# A minibinder on a PD(D/E)XK endonuclease surface

The binder covers a patch of strands, helical turns and loops, where hydrophobic side chains lie among charged ones. This surface belongs to a PD(D/E)XK endonuclease domain-containing protein from Natrialbaceae. Every structure and binding outcome here is a computed prediction, with no affinity measurement behind it.

Target sequence: MSSGESTNEKGERNEREAANILGRVYGKGNVDKVDAYSNTDPLGFIDVLAAKDPWPVRFVQVKTNRFPPKQQLEYAATADKFDESVCPEVWVRVDREGWRFYEFVGEPGEWHCYLEMDTCDYEATVEAFREAVGFYGGGT

Starting binder, 68 residues: MEFKIDIKKAIKIFELLAKAFPDQKENLERLIEKAKEKLKSGDSDKDDEEIFEEFLEIIAKIGKRRKQ

Computed backbone of the complex, before any changes:
């Protein structure tokens, strides 16, 4: 049934899943999938936006399978433009393994994987992400 | 034109942030109006870089409001 899925269709599915994961934590009305028309602008980095006061604004770029060094450098240059109060992140969906969650660590070219799943189970991923971000004063 | 942003995408981002941060809503609405005017006219009076820089200033204000 899923065989024959194009690269674009897989990417769209992964973006939708990322938005759903964020929605489970931030609230569905506080997350938006943002269609990129051009990838040459700094806002082109953002595939999914999550924002709810008082939580950090999250700018998420969604990748499938790989986050190679060239892209790490390129995305870091973009991430460095944003104030430290936002969380620019790269989420990599690795086929048959699950999500890898990278945060920008404030130095050019440096991304830190703060959560690596060893399962593609959606509910397990939501719970792991909820625990990893741990900023809900008292466990929201 | 050295610097370009996707104005439609920018408006969507600004609208979500305006909903999320009421204390910056007036500033974001002003920026949304500026962005909509550029969409309407194409290459009106303001370049994309100015819109992006105003956005970054608002983001910094949101960040400062949340610090201790």
């Amino acid at each position: 049934m899923s065989s024959g899925e194009s690269t674009n269709e897989k990417g769209e599915r992964n973006e939708r899943e990322a938005a759903n994961i964020l929605g489970r934590v931030y609230g569905k009305g506080n997350v938006d999938k943002v269609d990129a028309y051009s990838n040459t602008d700094p806002l082109g980095f953002i595939d999914v936006l999550a924002a709810k006061d008082p939580w950090p604004v999250r700018f998420v770029q969604v990748k499938t399978n790989r986050f190679p060094p060239k892209q790490q450098l390129e995305y870091a240059a973009t991430a460095d433009k944003f104030d430290e109060s936002v969380c620019p992140e790269v989420w990599v969906r690795v086929d048959r393994e699950g999500w890898r969650f990278y945060e920008f660590v404030g130095e050019p070219g440096e991304w830190h994987c703060y959560l690596e799943m060893d399962t593609c189970d959606y509910e397990a991923t939501v719970e792991a992400f909820r625990e990893a971000v741990g900023f809900y004063g008292g466990g929201t | 034109m050295e610097f370009k942003i996707d104005i439609k995408k920018a408006i969507k981002i600004f609208e979500l942030l305006a909903k999320a941060f009421p204390d910056q809503k007036e500033n974001l609405e002003r920026l949304i109006e500026k962005a909509k005017e550029k969409l309407k006219s194409g290459d009106s009076d303001k370049d994309d870089e100015e819109i992006f820089e105003e956005f970054l200033e608002i983001i910094a204000k949101i960040g400062k409001r949340r610090k201790q």

The binder meets the target through its N-terminal loop, helix 1, the loop that follows, and helix 3. Each round edits the best design so far and is judged against it.

## Helix 2 and helix 1

The first round makes K38L, and predicted binding is unchanged. Neither lysine nor leucine at this helix 2 position holds a steady contact with the target. Elsewhere, binder R66 gains a hydrogen bond to the backbone of target S85, while binder I13 loses contact with target L49. The edit is not kept.

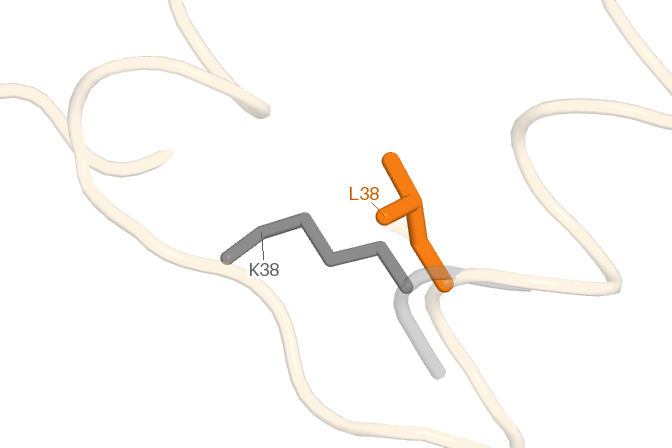
K38L, with no target residue near enough to draw; close-ups show the old side chain in gray, the new in orange and target residues in blue. Throughout, dashed lines are the polar contacts of just the one model drawn; the discussion ignores those that don't recur across predictions.

K9W, in helix 1, is predicted to bind worse. The lysine rests against target V34, A36, L43 and I46 and hydrogen-bonds to the backbone of the last two. The tryptophan variant has no reliable modelled placement. A rigid ring probably cannot replace a slender chain that offers both a greasy stem and a polar tip, and K9 stays.

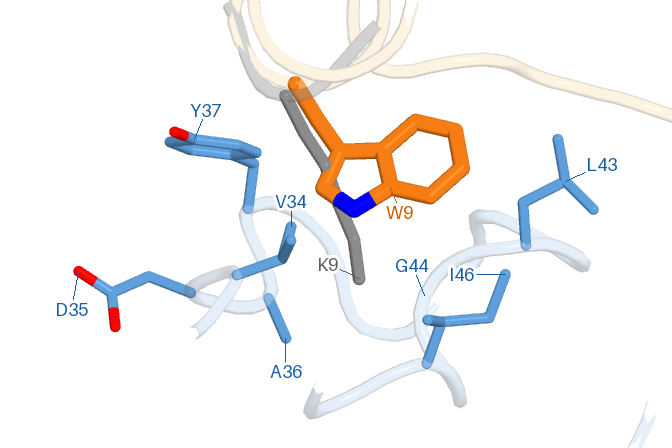
K9W beside target V34, A36, L43 and I46.

## The N-terminal loop and helix 3

Together, D6F and A60L give a predicted loss. Binder D6, in the N-terminal loop, makes a backbone hydrogen bond to target D41, while A60, in helix 3, only grazes target D83. Both edits put hydrophobic bulk near an acidic residue, but the variant's position is too uncertain to show which is responsible. Neither is kept.

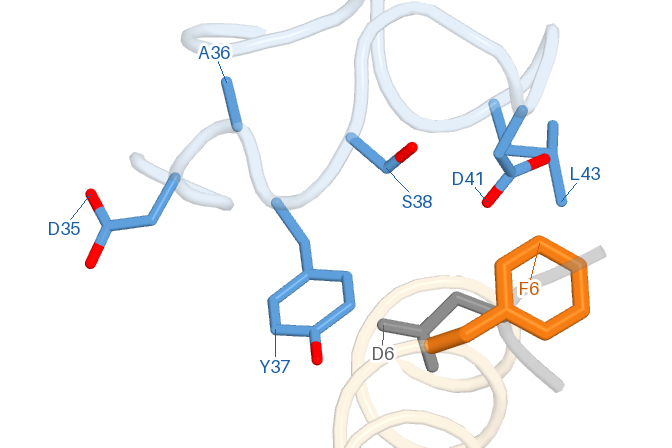
D6F near target Y37, D41 and L43.

With D6Q alone, predicted binding holds level. Glutamine preserves the backbone bond to target D41 and adds packing against D41 and Y37. Since that bond runs through the main chain, it plausibly survives a change of polar side chain. The added contact brings no evident benefit, so D6 remains.

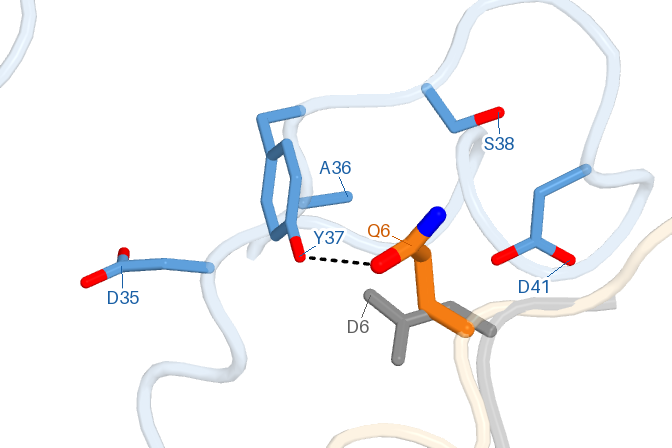
D6Q beside target Y37 and D41.

A60G makes no appreciable difference to predicted binding. Glycine brushes target D83 as lightly as alanine does, suggesting that the methyl group contributes little. The starting binder is still the best design so far.

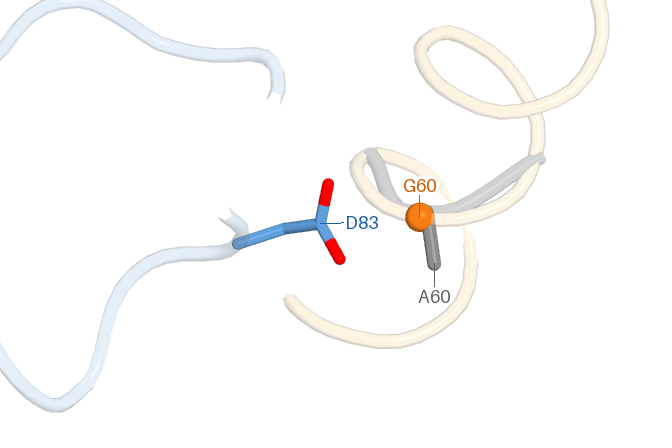
A60G next to target D83.

## The flanks of helices 1 and 3

The next round pairs L17F with R66W, and the modelled interface deteriorates. Binder L17, in helix 1, sits against target V57, and R66, late in helix 3, hydrogen-bonds to the backbone of target P54. No dependable arrangement emerges with the two aromatic rings. Either could crowd its site, and both edits are dropped.

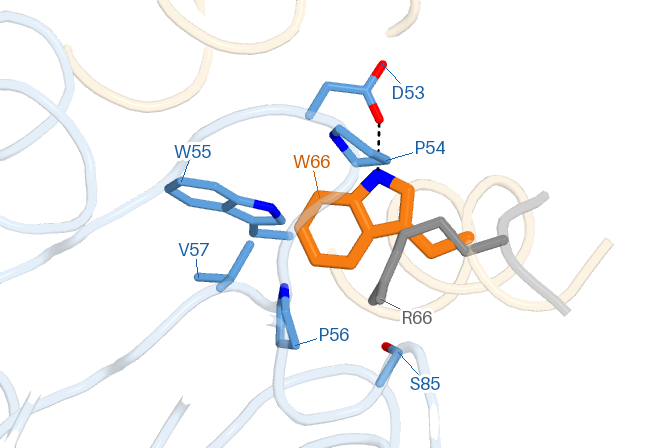
R66W near target P54, W55 and P56.

K9R with F52W is predicted to bind worse. Binder F52, in helix 3, nestles against target P42, L43, K81 and F82, so it shares L43 with binder K9. Both replacements keep the general chemistry but add size, and the complex cannot be modelled with confidence. A tight fit around target L43 could explain this, though the two effects cannot be separated. The pair is discarded.

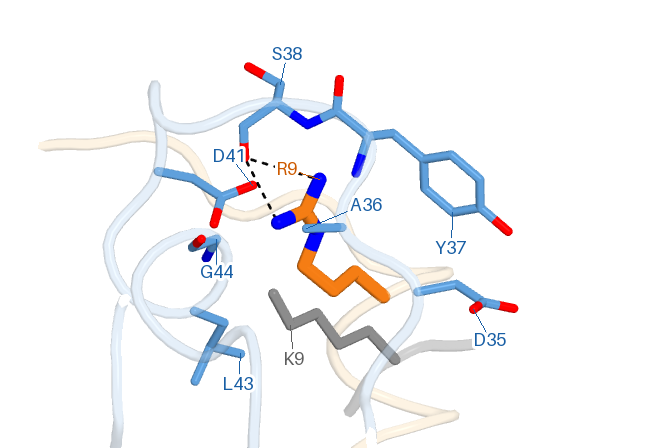
K9R near target A36, D41, L43 and G44.

## The two ends of the binder

Combining K4L and L56G produces a predicted loss. Binder K4 makes only glancing contact with target D41 and P42, whereas L56 leans on target F82. The variant's placement is unresolved. Glycine removes a hydrophobic side chain and tends to loosen a helix, which makes L56G the likelier cause, but it is not tested alone. Neither edit is retained.

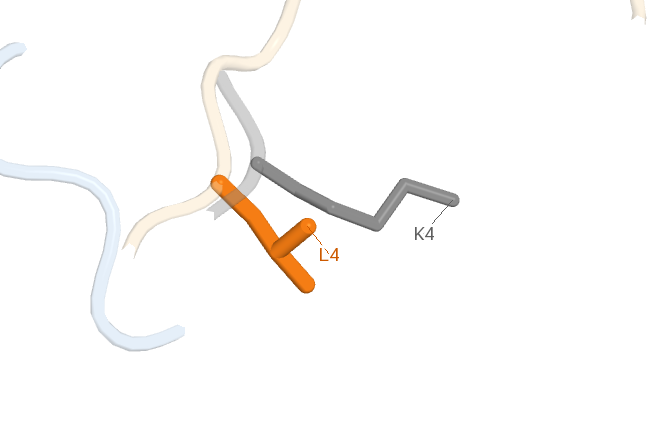
K4L, with no target residue within drawing range.

R66I brings a predicted gain. Arginine's hydrogen bond to the backbone of target P54 gives way to isoleucine packing on P54 and W55, and binder K67 now touches target S85. A compact hydrophobic group probably suits the proline and tryptophan rings better than a flexible, charged one. Size may matter too, since tryptophan here belonged to a losing pair. This variant becomes the best design so far.

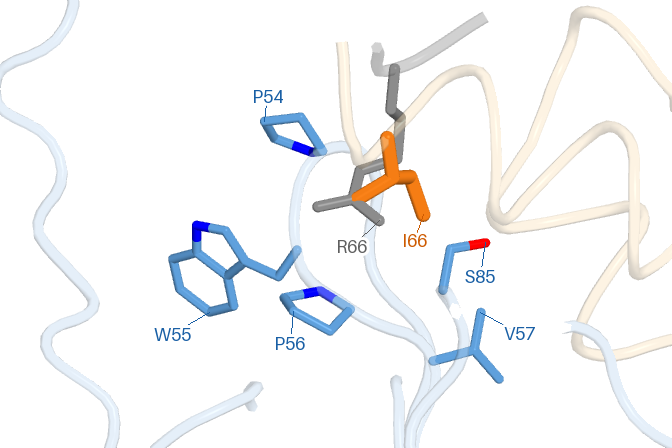
R66I against target P54 and W55.

On that background, K4R leaves predicted binding unchanged. Arginine, like lysine, only skims target D41, so the alternative positive group finds no firm partner. K4 is retained.

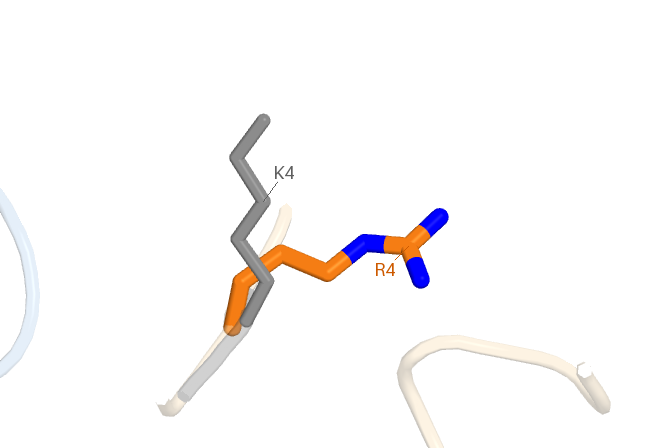
K4R, with no target residue close enough to appear.

## Helix 3 and the target loop around D83

When I59L and A60R are made together, the modelled interface improves. Binder L59 keeps isoleucine's packing on target F59 and V86 and adds a backbone hydrogen bond to target S85. Binder R60 touches target D83, as alanine now does, and adds a backbone hydrogen bond to it. Binder K67 loses its contact with target S85.

The pair may seat helix 3 more snugly against this loop, but neither edit can take the credit alone. Arginine is a reasonable neighbour for aspartate, although no salt bridge appears. Both edits are carried forward.

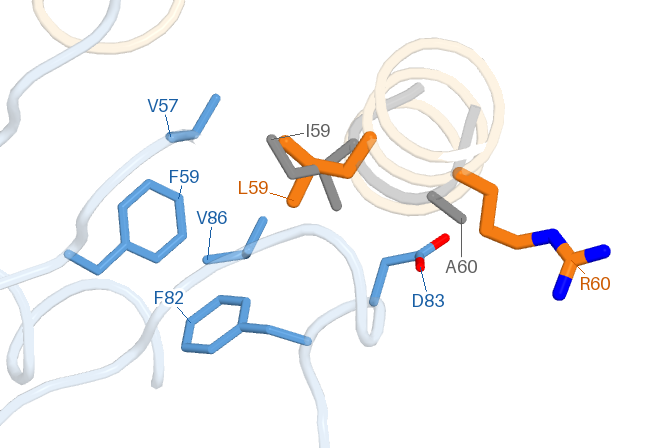
I59L and A60R beside target F59, F82, D83 and V86.

## Helix 1, its adjoining loops and the target strands

K4H with L17R causes a large predicted loss. Binder K4 is only marginally in contact with target D41, while L17 packs against target V57. The variant cannot be positioned reliably. Forcing a charge against a hydrophobic strand is the more plausible problem, though position 17 is never edited by itself. Both edits are set aside.

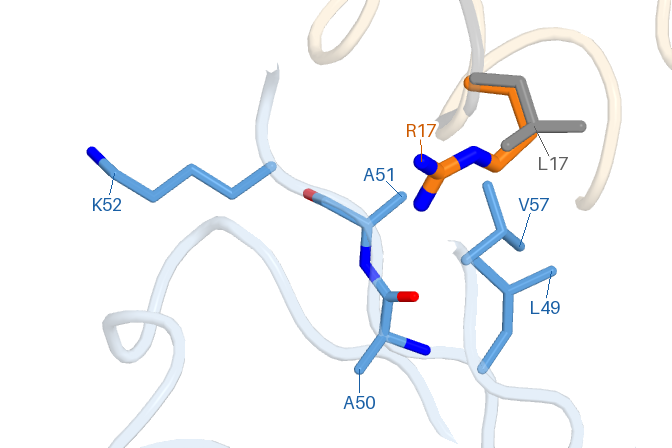
L17R, with the variant laid onto the earlier design's pose, near target L49, A51 and V57.

For F3I with F21Y, predicted binding is about the same. Isoleucine takes over phenylalanine's contact with target P42. In the loop after helix 1, binder F21 packs on target K52, D53 and V57; tyrosine trades K52 for A51 and adds hydrogen bonds to the backbone of target W55 and V57.

Elsewhere, binder L17 reaches target L49, binder F52 touches target K81, and binder D23 no longer sits close to the like-charged target D53. However, binder I5 loses target L43. Gains and losses may cancel, and the pair is not adopted.

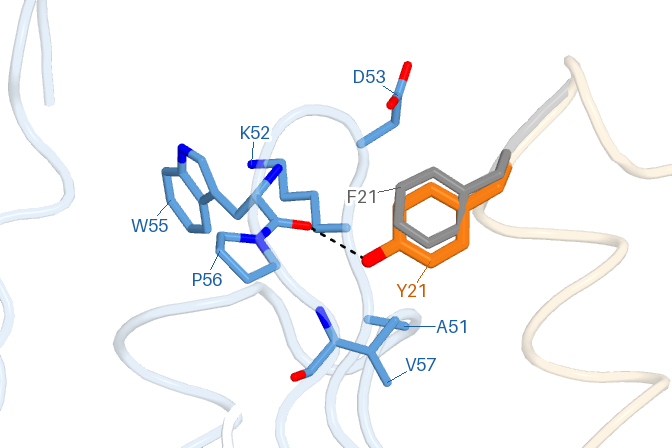
F21Y among target A51, D53, W55 and V57.

L16I and F55P together are predicted to bind far worse. Binder L16 lies on target N30 and L49, and binder F55 on target L43. No trustworthy complex is obtained. Proline removes the aromatic ring and interrupts the backbone hydrogen bonding of helix 3, making it the stronger suspect, although isoleucine's branching could also fit poorly. Neither is kept.

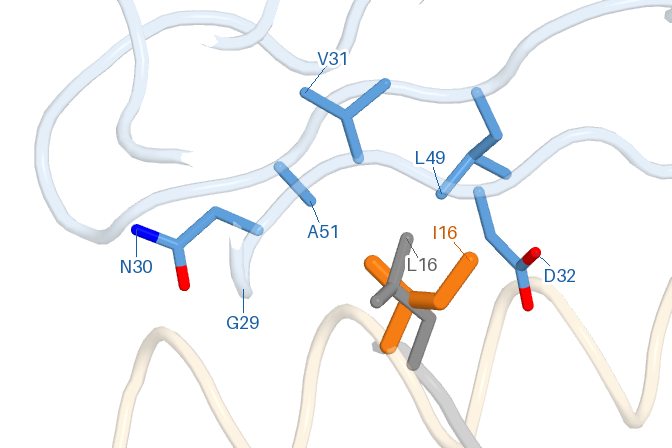
L16I, with the variant laid onto the earlier design's pose, near target N30 and L49.

With E15T and F21Y, predicted binding is improved. Position 15, in helix 1, has no lasting target contact before or after. Tyrosine keeps the packing on target K52, D53 and V57, adds A51, and again bonds to the backbone of target W55 and V57. Binder P22 now touches target D53, and binder D23 again moves clear of it, while binder K67 loses a salt bridge with target E84.

The tyrosine hydroxyl is an appealing explanation, since it engages backbone groups that phenylalanine cannot. Yet the same edit gives no gain alongside F3I, so either F3I offsets it or E15T helps in a way the contacts do not show. Both E15T and F21Y enter the best design so far.

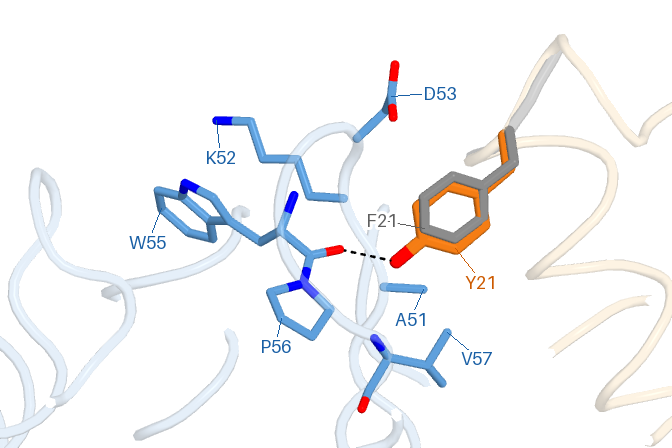
F21Y beside target A51, K52, D53, W55 and V57.

## The rim near target G29 and D53

K19Q with R65W yields a predicted loss. In helix 1, K19 hydrogen-bonds to the backbone of target G29, whereas glutamine finds no steady partner. In helix 3, R65 gives up its salt bridge with target D53, and tryptophan lies against target P56 and R58 instead. Binder L16 gains contact with target D32, and binder L59 with target F82. The new packing apparently fails to repay two lost polar links, and the pair is not kept.

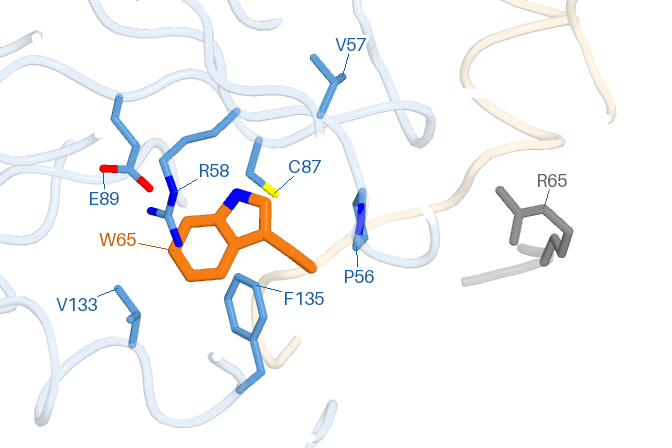
R65W, with the old binder laid onto the new pose, near target P56 and R58.

## What this surface asks of a binder

The best design overall carries E15T, F21Y, I59L, A60R and R66I. It has a confidently modelled interface and is predicted to bind far better than the start.

Final sequence: MEFKIDIKKAIKIFTLLAKAYPDQKENLERLIEKAKEKLKSGDSDKDDEEIFEEFLEILRKIGKRIKQ

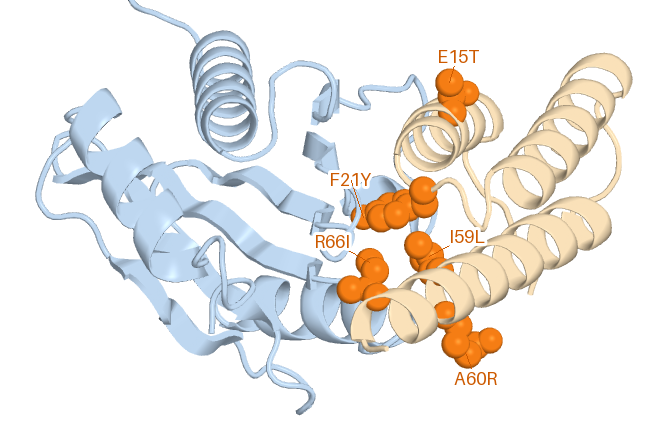
The whole final complex, with the target pale blue, the binder pale orange and side chains that differ from the start as orange spheres.

The predictions favor a continuous hydrophobic face. Binder I5, I13, F52 and F55 gather around target L43, with lysine at 9 adding packing and backbone bonds. Binder L16 and L17 cover target L49 and V57, while L56 and L59 meet target F82, F59 and V86.

At the edges, they favor a compact hydrophobic residue at 66 against target P54, and polar groups with specific partners: binder K19 for the target G29 backbone and R65 for target D53. Binder Y21, bonding to the target backbone, and R60, beside target D83, are also favored, though each is supported only as part of a pair. Positions 4, 6 and 38 tolerate the single edits tried, without benefit.

The predictions argue against larger side chains at 9 and, less directly, at 17 and 52. They also suggest avoiding a charge at 17, glycine or proline in place of helix 3's packing residues, and trading the rim's polar links for bulk.